Interviewer: The target is a DUF1840 domain-containing protein from Sutterellaceae.

Its sequence is: MALIEFRSKAAAGFYMMPASFSQVCKVWGRGYSEQGSIPPEDLPDLITRLEAAVKLEKERLAEEKRQQELEEKQSSRYLSYAEEDEREKKRTEAAQRVPFSVRVYPLLEMMKKSQDAGVSIMWGVP

The starting minibinder is: SLREEFYGAVERANPYVAMGRGEGPEAEAVAEQLADLFSRMSPAQLEESKKYSSPPLRPVFDRAFELYRELNQ

Here is the predicted structure of the unmutated complex.
Amino acid sequence: MALIEFRSKAAAGFYMMPASFSQVCKVWGRGYSEQGSIPPEDLPDLITRLEAAVKLEKERLAEEKRQQELEEKQSSRYLSYAEEDEREKKRTEAAQRVPFSVRVYPLLEMMKKSQDAGVSIMWGVP
Amino acid sequence: SLREEFYGAVERANPYVAMGRGEGPEAEAVAEQLADLFSRMSPAQLEESKKYSSPPLRPVFDRAFELYRELNQ
């Protein structure tokens, strides 16, 4: 497994893990490839698709956070040591995870800048 | 694996650098993670890792190596 490097004349390059890019390809409705390009005429549709997925995920994560906070408030008085330890472990793990909406931020930025500049995006294994 | 942890850390740094937060607390946490990873790497692995220090990520990598050197004192 290797990182995928994204490049464009309009924006700074960045790296993405194959699993993250595979999720992006699914959102775009395209097959996954470790090498490829997007011409500028294709960017508007792909940006729209990715923005919609990001919005949906942000809404889902906000709802999950509200539900978790309600459950913690309702249960916190009576938690055992084991239950408190498990909740803290989950909270720590969640804080370390970076959601898809954040992980794709540099890609969305590159796509928008590339669309505005009329240039392609390219990616490959460095 | 160590390699997967390293790749995850590199990916995690990108959004924060792109947001202009390359010196903020999120990027500092990534640098600390990278320093720990470097301490567990062989010399060959450490040398290979440097190829991911692209110009945008260089401040995070430099900070990570600074922390790594402090750990080896």

Designer: The structures and binding effects here, however plausible, are computed rather than measured.

Interviewer: Binder R3 only grazes target M1. Is R3E tolerated without loss of predicted affinity?

Designer: Yes, predicted affinity even improves, and this mutant becomes the baseline. Glutamate grazes M1 just as arginine does, so the contacts don't explain the gain.

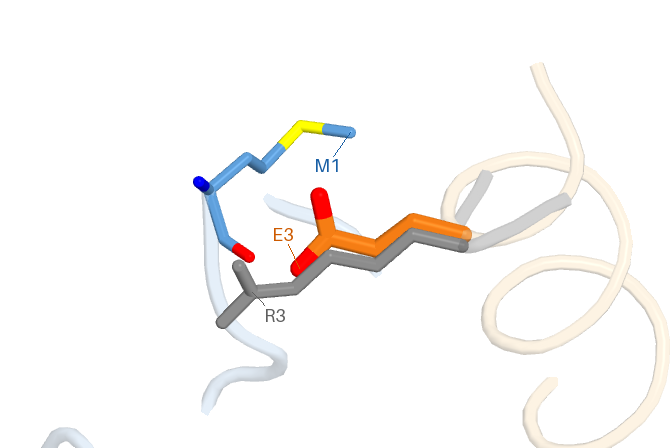
R3E beside target M1, with the old side chain gray, the new one orange and target residues blue. The close-ups each come from a single predicted structure, whose polar contacts are dashed; the discussion ignores those that don't recur across predictions.

Interviewer: Binder E4, M19 and L57 rest against target M1, Y105 and Y15, respectively. What happens to modelled binding with E4P, M19L and L57R?

Designer: It gets much weaker, and no reliable bound arrangement emerges. Proline may disturb the first helix, or arginine may suit the aromatic contact poorly, but their effects can't be separated.

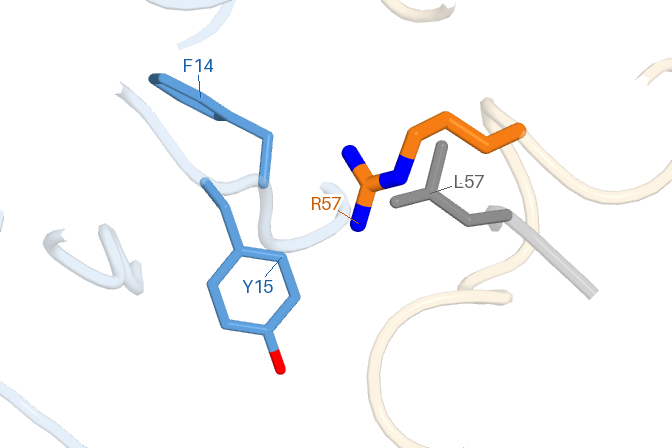
L57R near target F14 and Y15.

Interviewer: Binder P15, in the first helix, touches target V102, R103 and P106. What does P15V do to predicted affinity?

Designer: Raises it greatly, so valine joins the baseline. It touches the same residues, but probably fits this largely nonpolar patch better while restoring the backbone NH that proline lacks.

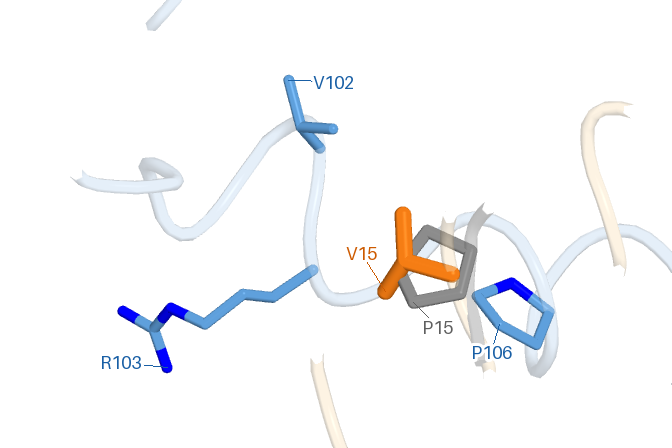
P15V against target V102, R103 and P106.

Interviewer: Binder V10 sits against target L3 and Y15. Is V10Y tolerated?

Designer: No, predicted affinity falls sharply. Tyrosine keeps both partners and adds a hydrogen bond to the Y15 backbone, but binder Y7 loses target A2 and M17, and binder E11 loses target M16. The large ring seems to displace its neighbours.

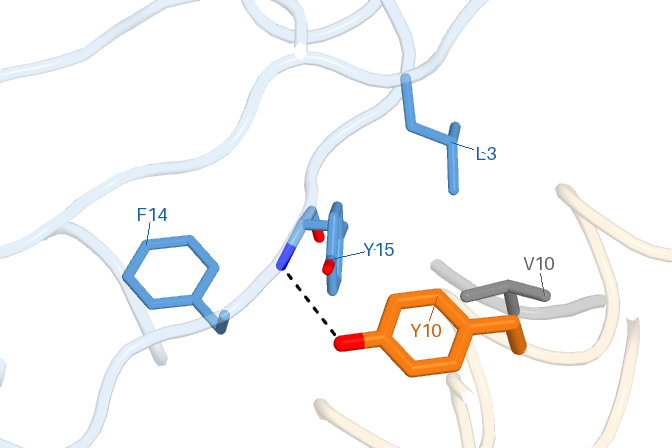
V10Y among target L3, F14 and Y15.

Interviewer: Binder Y7 covers target M1, A2, L3 and M17, binder G8 skims M17, and binder A18 meets target Y105 and P106. What happens if we go with Y7N, G8Q and A18E?

Designer: Predicted binding gets far weaker. Glutamine settles against M17, and binder E3 and F6 engage M1, but asparagine loses M1 and A2. The new glutamate also approaches target E109, so charge repulsion and the missing ring may both contribute.

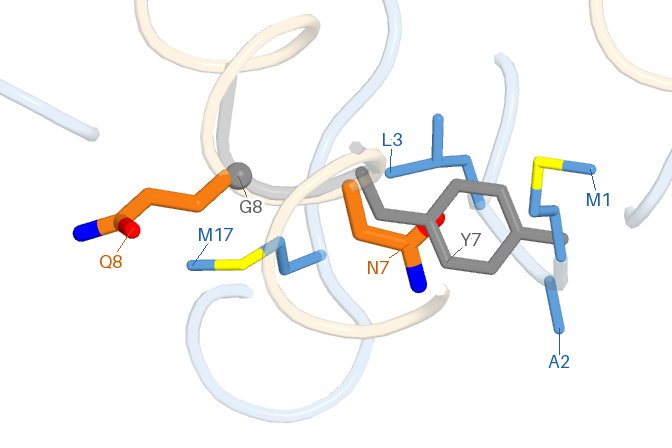
Y7N and G8Q near target M1, A2, L3 and M17.

Interviewer: Binder K51, in the third helix, brushes target Y15 and P126. What does K51W do to computed affinity?

Designer: Lowers it substantially. Tryptophan makes the same marginal contacts, which leaves the drop unexplained.

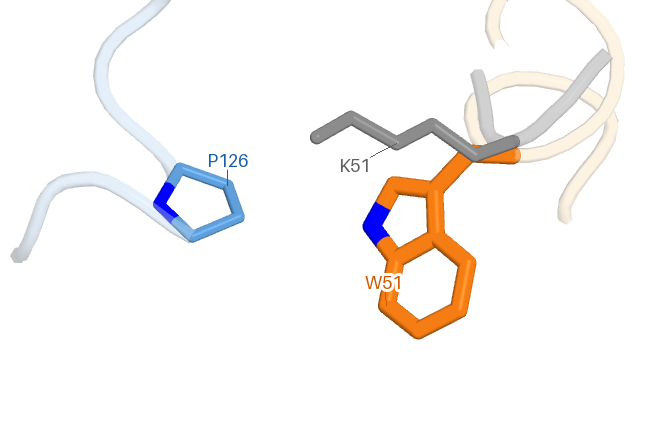
K51W beside target P126.

Interviewer: Binder R12 touches target V98, and binder Y52 touches target L3 and Y15. Binder N14 meets target F14 and hydrogen-bonds to the Y15 backbone. Are R12Y, N14L and Y52R tolerated together?

Designer: No, much predicted affinity is lost. The binder shifts, with leucine now against target L3 and M17 and arginine against target M1, while binder Y7 and V10 leave L3. Leucine's side chain cannot hydrogen-bond, which is one possible cause.

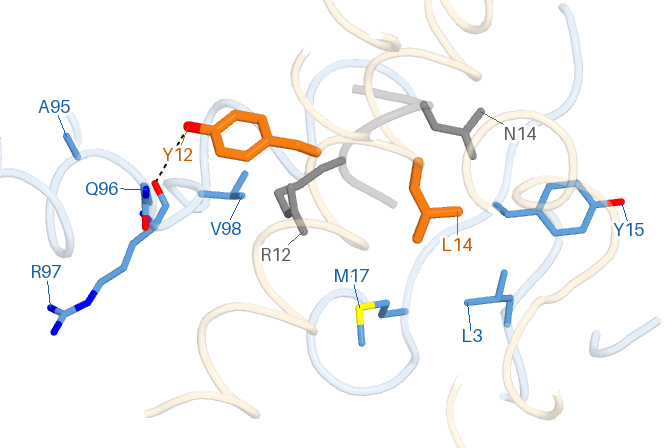
N14L and R12Y with target residues including L3, Y15, M17 and V98.

Interviewer: Binder E11 lies against target M16, M17 and R103, hydrogen-bonding to target S20 and the M17 backbone. What happens with E11D?

Designer: Modelled binding weakens drastically, with no convincing placement on the target. Aspartate keeps the charge but is one carbon shorter, so it probably cannot reach those hydrogen-bond partners.

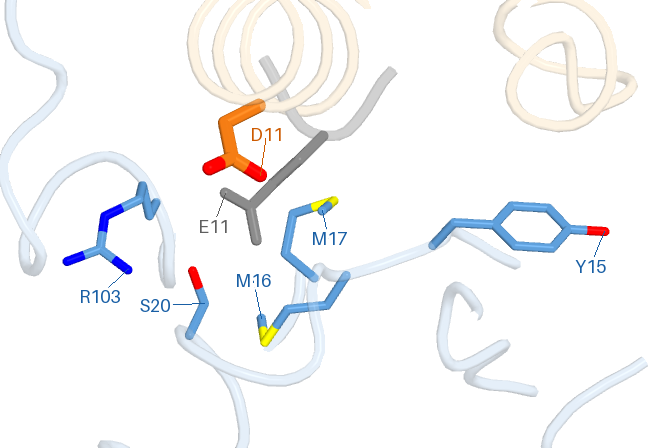
E11D near target Y15, M16, M17, S20 and R103.

Interviewer: Back to binder R12, against target V98. What does R12Y alone do to predicted affinity?

Designer: Lowers it. Tyrosine still touches V98 and even hydrogen-bonds to its backbone, so the contacts offer no clear reason.

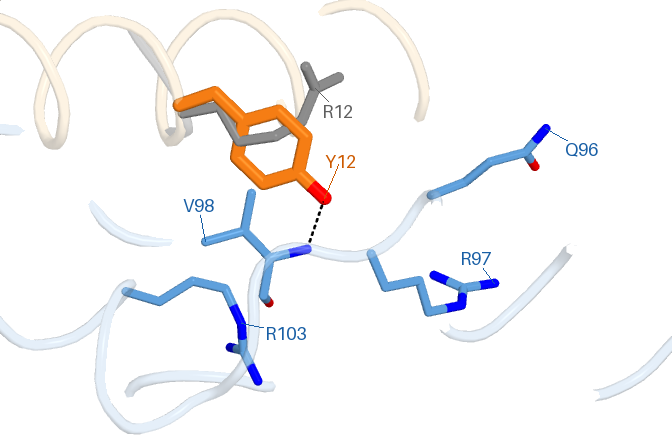
R12Y near target Q96, R97, V98 and R103.

Interviewer: Binder Y7 covers target M1, A2, L3 and M17, binder V10 meets target L3 and Y15, and binder V15 meets target V102, R103 and P106. Are Y7M, V10M and V15M tolerated?

Designer: No, predicted affinity drops. The binder moves, its position 10 loses steady contact, and its E11 lets go of target M16 and M17. Position 7 keeps only M1 and M17, while position 15 meets target V102 and Y105. Flexible methionines may locate the helix less precisely than a ring and branched side chains.

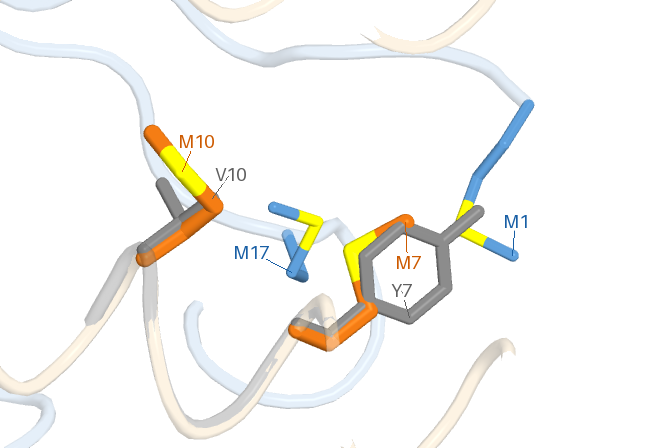
Y7M and V10M near target M1 and M17, with the old binder laid onto the new pose.

Interviewer: Binder R12 and M19 touch target V98 and Y105, respectively, and binder K51 skims target Y15 and P126. What happens with R12V, M19F and K51L?

Designer: Binding is predicted to be much weaker. Valine keeps V98, phenylalanine adds target V102, and binder E11 gains a salt bridge to target R103. Those contacts don't account for the loss.

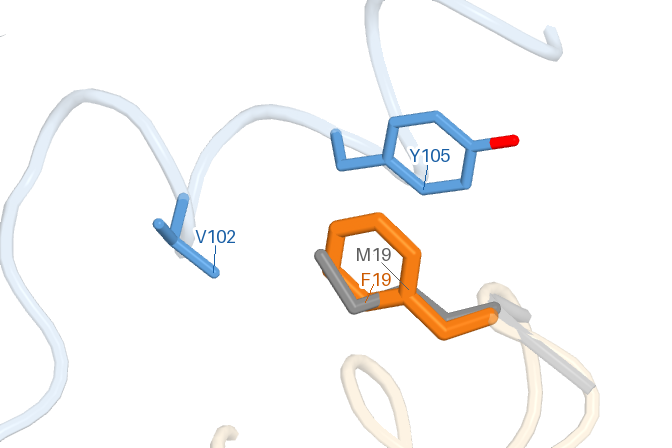
M19F against target V102 and Y105.

Interviewer: Binder N14 engages target F14 and Y15, binder M19 meets target Y105, and binder L71 has no lasting target contact. What do N14S, M19P and L71R do to expected affinity?

Designer: Lower it steeply. Serine keeps the hydrogen bond to Y15 but loses F14, proline leaves Y105, and binder A18 loses target P106. Proline may distort the helix, though this mutant doesn't isolate it.

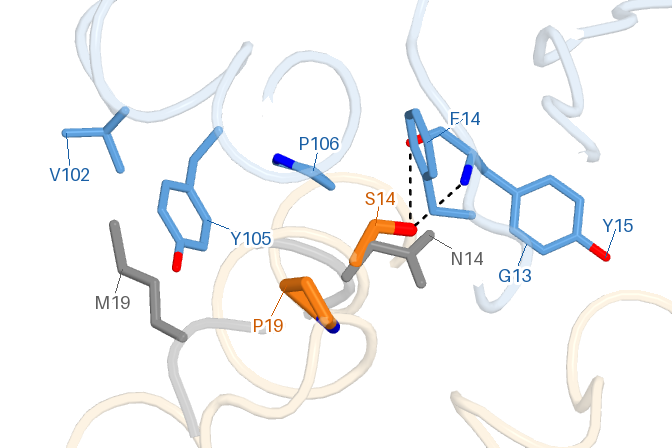
N14S and M19P with target residues including F14, Y15, Y105 and P106.

Interviewer: Binder P56, in the fourth helix, lightly brushes target A12 and G13. Is P56S tolerated?

Designer: Yes, with predicted affinity essentially unchanged, though the baseline keeps proline. Serine grazes only G13, suggesting that this edge position contributes little.

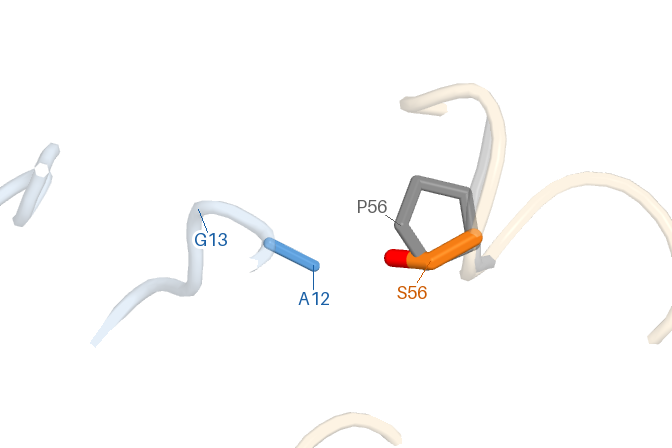
P56S beside target A12 and G13.

Interviewer: Binder R12 touches target V98, binder N14 engages target F14 and Y15, and binder V15 meets target V102, R103 and P106. What happens with R12Y, N14M and V15E?

Designer: Computed binding gets far weaker, and no trustworthy complex emerges. R12Y is already unfavorable alone. Losing asparagine's hydrogen bond and putting a charge on a largely nonpolar patch probably add to the cost.

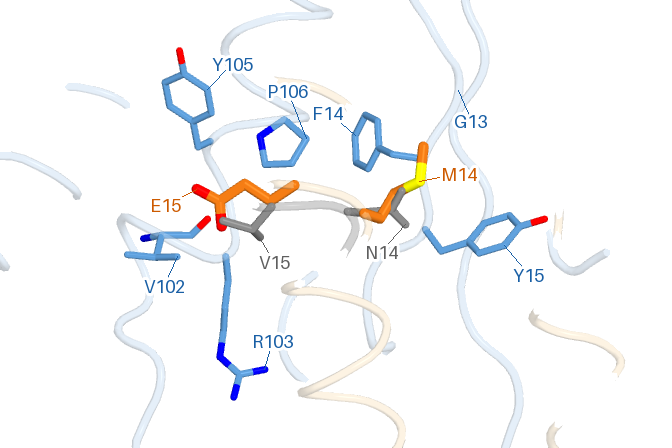
V15E and N14M with target residues including F14, Y15, V102, R103 and P106.

Interviewer: Binder E3 grazes target M1, binder N14 holds target F14 and Y15, and binder Y68 has no persistent target contact. What do E3V, N14D and Y68L do to predicted affinity?

Designer: Raise it, and all three replacements enter the baseline. Aspartate, close to asparagine in shape, keeps the F14 contact and a hydrogen bond to the Y15 backbone. Neither valine nor leucine steadily touches the target, so the source of the gain is unclear.

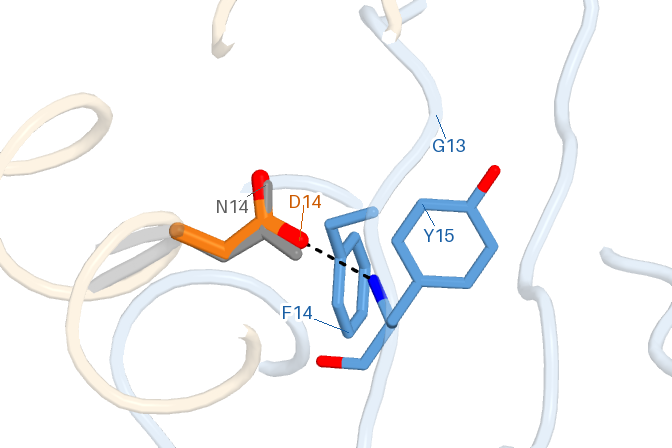
N14D near target G13, F14 and Y15.

Interviewer: Binder E11 hydrogen-bonds to target M17 and S20 and touches target M16 and R103. Is E11R tolerated?

Designer: No, predicted affinity plunges, and the binder has no dependable placement. Arginine's side chain cannot accept hydrogen bonds as glutamate's does, and R103 may repel it. Together with E11D, this suggests that both reach and chemistry matter.

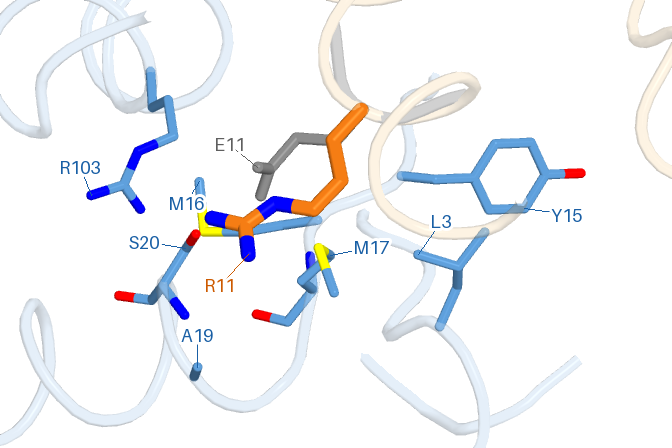
E11R laid onto the earlier design's pose, with target residues including M16, M17, S20 and R103.

Interviewer: Binder M19 leans on target Y105. What happens if we go with M19W?

Designer: Modelled binding becomes much weaker. Tryptophan keeps Y105 and adds target V102, but binder E4, far along the helix, loses target M1. A rigid ring may seat less well than methionine, which would also fit the mutant containing M19F.

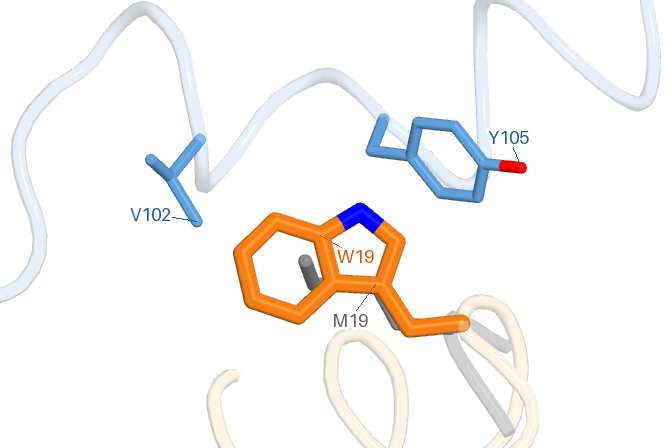
M19W against target V102 and Y105.

Interviewer: Binder V10 nestles against target L3 and Y15. What does V10R do to predicted affinity?

Designer: Lowers it greatly. Arginine keeps both partners, but a long, charged side chain probably fits this hydrophobic spot poorly. The tyrosine and methionine mutants are also consistent with a preference for something compact.

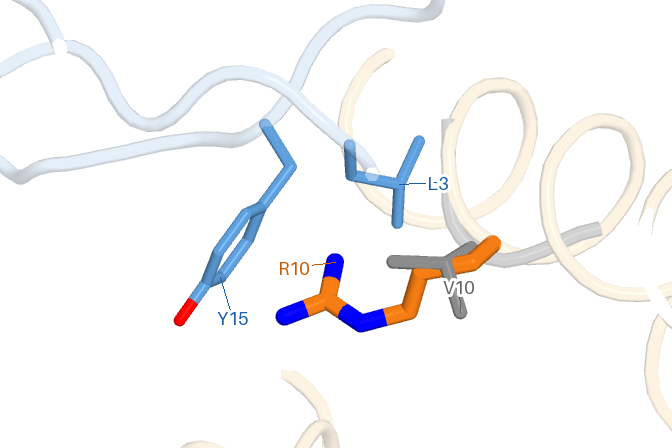
V10R beside target L3 and Y15.

Interviewer: Which design comes out best overall?

Designer: The one carrying R3V, N14D, P15V and Y68L relative to the start. It is predicted to bind far better than the starting design, with a confidently modelled interface.

Its sequence is: SLVEEFYGAVERADVYVAMGRGEGPEAEAVAEQLADLFSRMSPAQLEESKKYSSPPLRPVFDRAFELLRELNQ

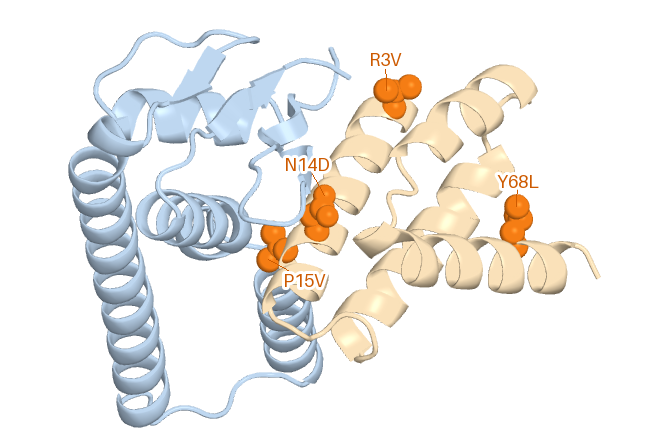
The final complex, with the target pale blue, the binder pale orange and side chains that differ from the start as orange spheres.

Interviewer: What does this target want from a binder?

Designer: The predictions favor an interface carried by the binder's first helix, supported by its Y52. At the centre, they favor glutamate at binder position 11, reaching target S20 and the M17 backbone, and aspartate or asparagine at 14, bonding to the target's Y15 backbone.

Around these, they favor compact valines at binder positions 10, against target L3 and Y15, and 15, against target V102, R103 and P106. Methionine at 19 and arginine at 12 outperform the alternatives tried. Tyrosine at 7 and alanine at 18 look worth keeping, though that evidence comes from combined replacements.

The predictions disfavor bulky side chains at binder positions 10 and 19, tryptophan at 51, and shortening or reversing the charge of E11. They probably also disfavor proline within the first helix and a negative charge near target E109. An added contact or hydrogen bond does not by itself mean better predicted binding.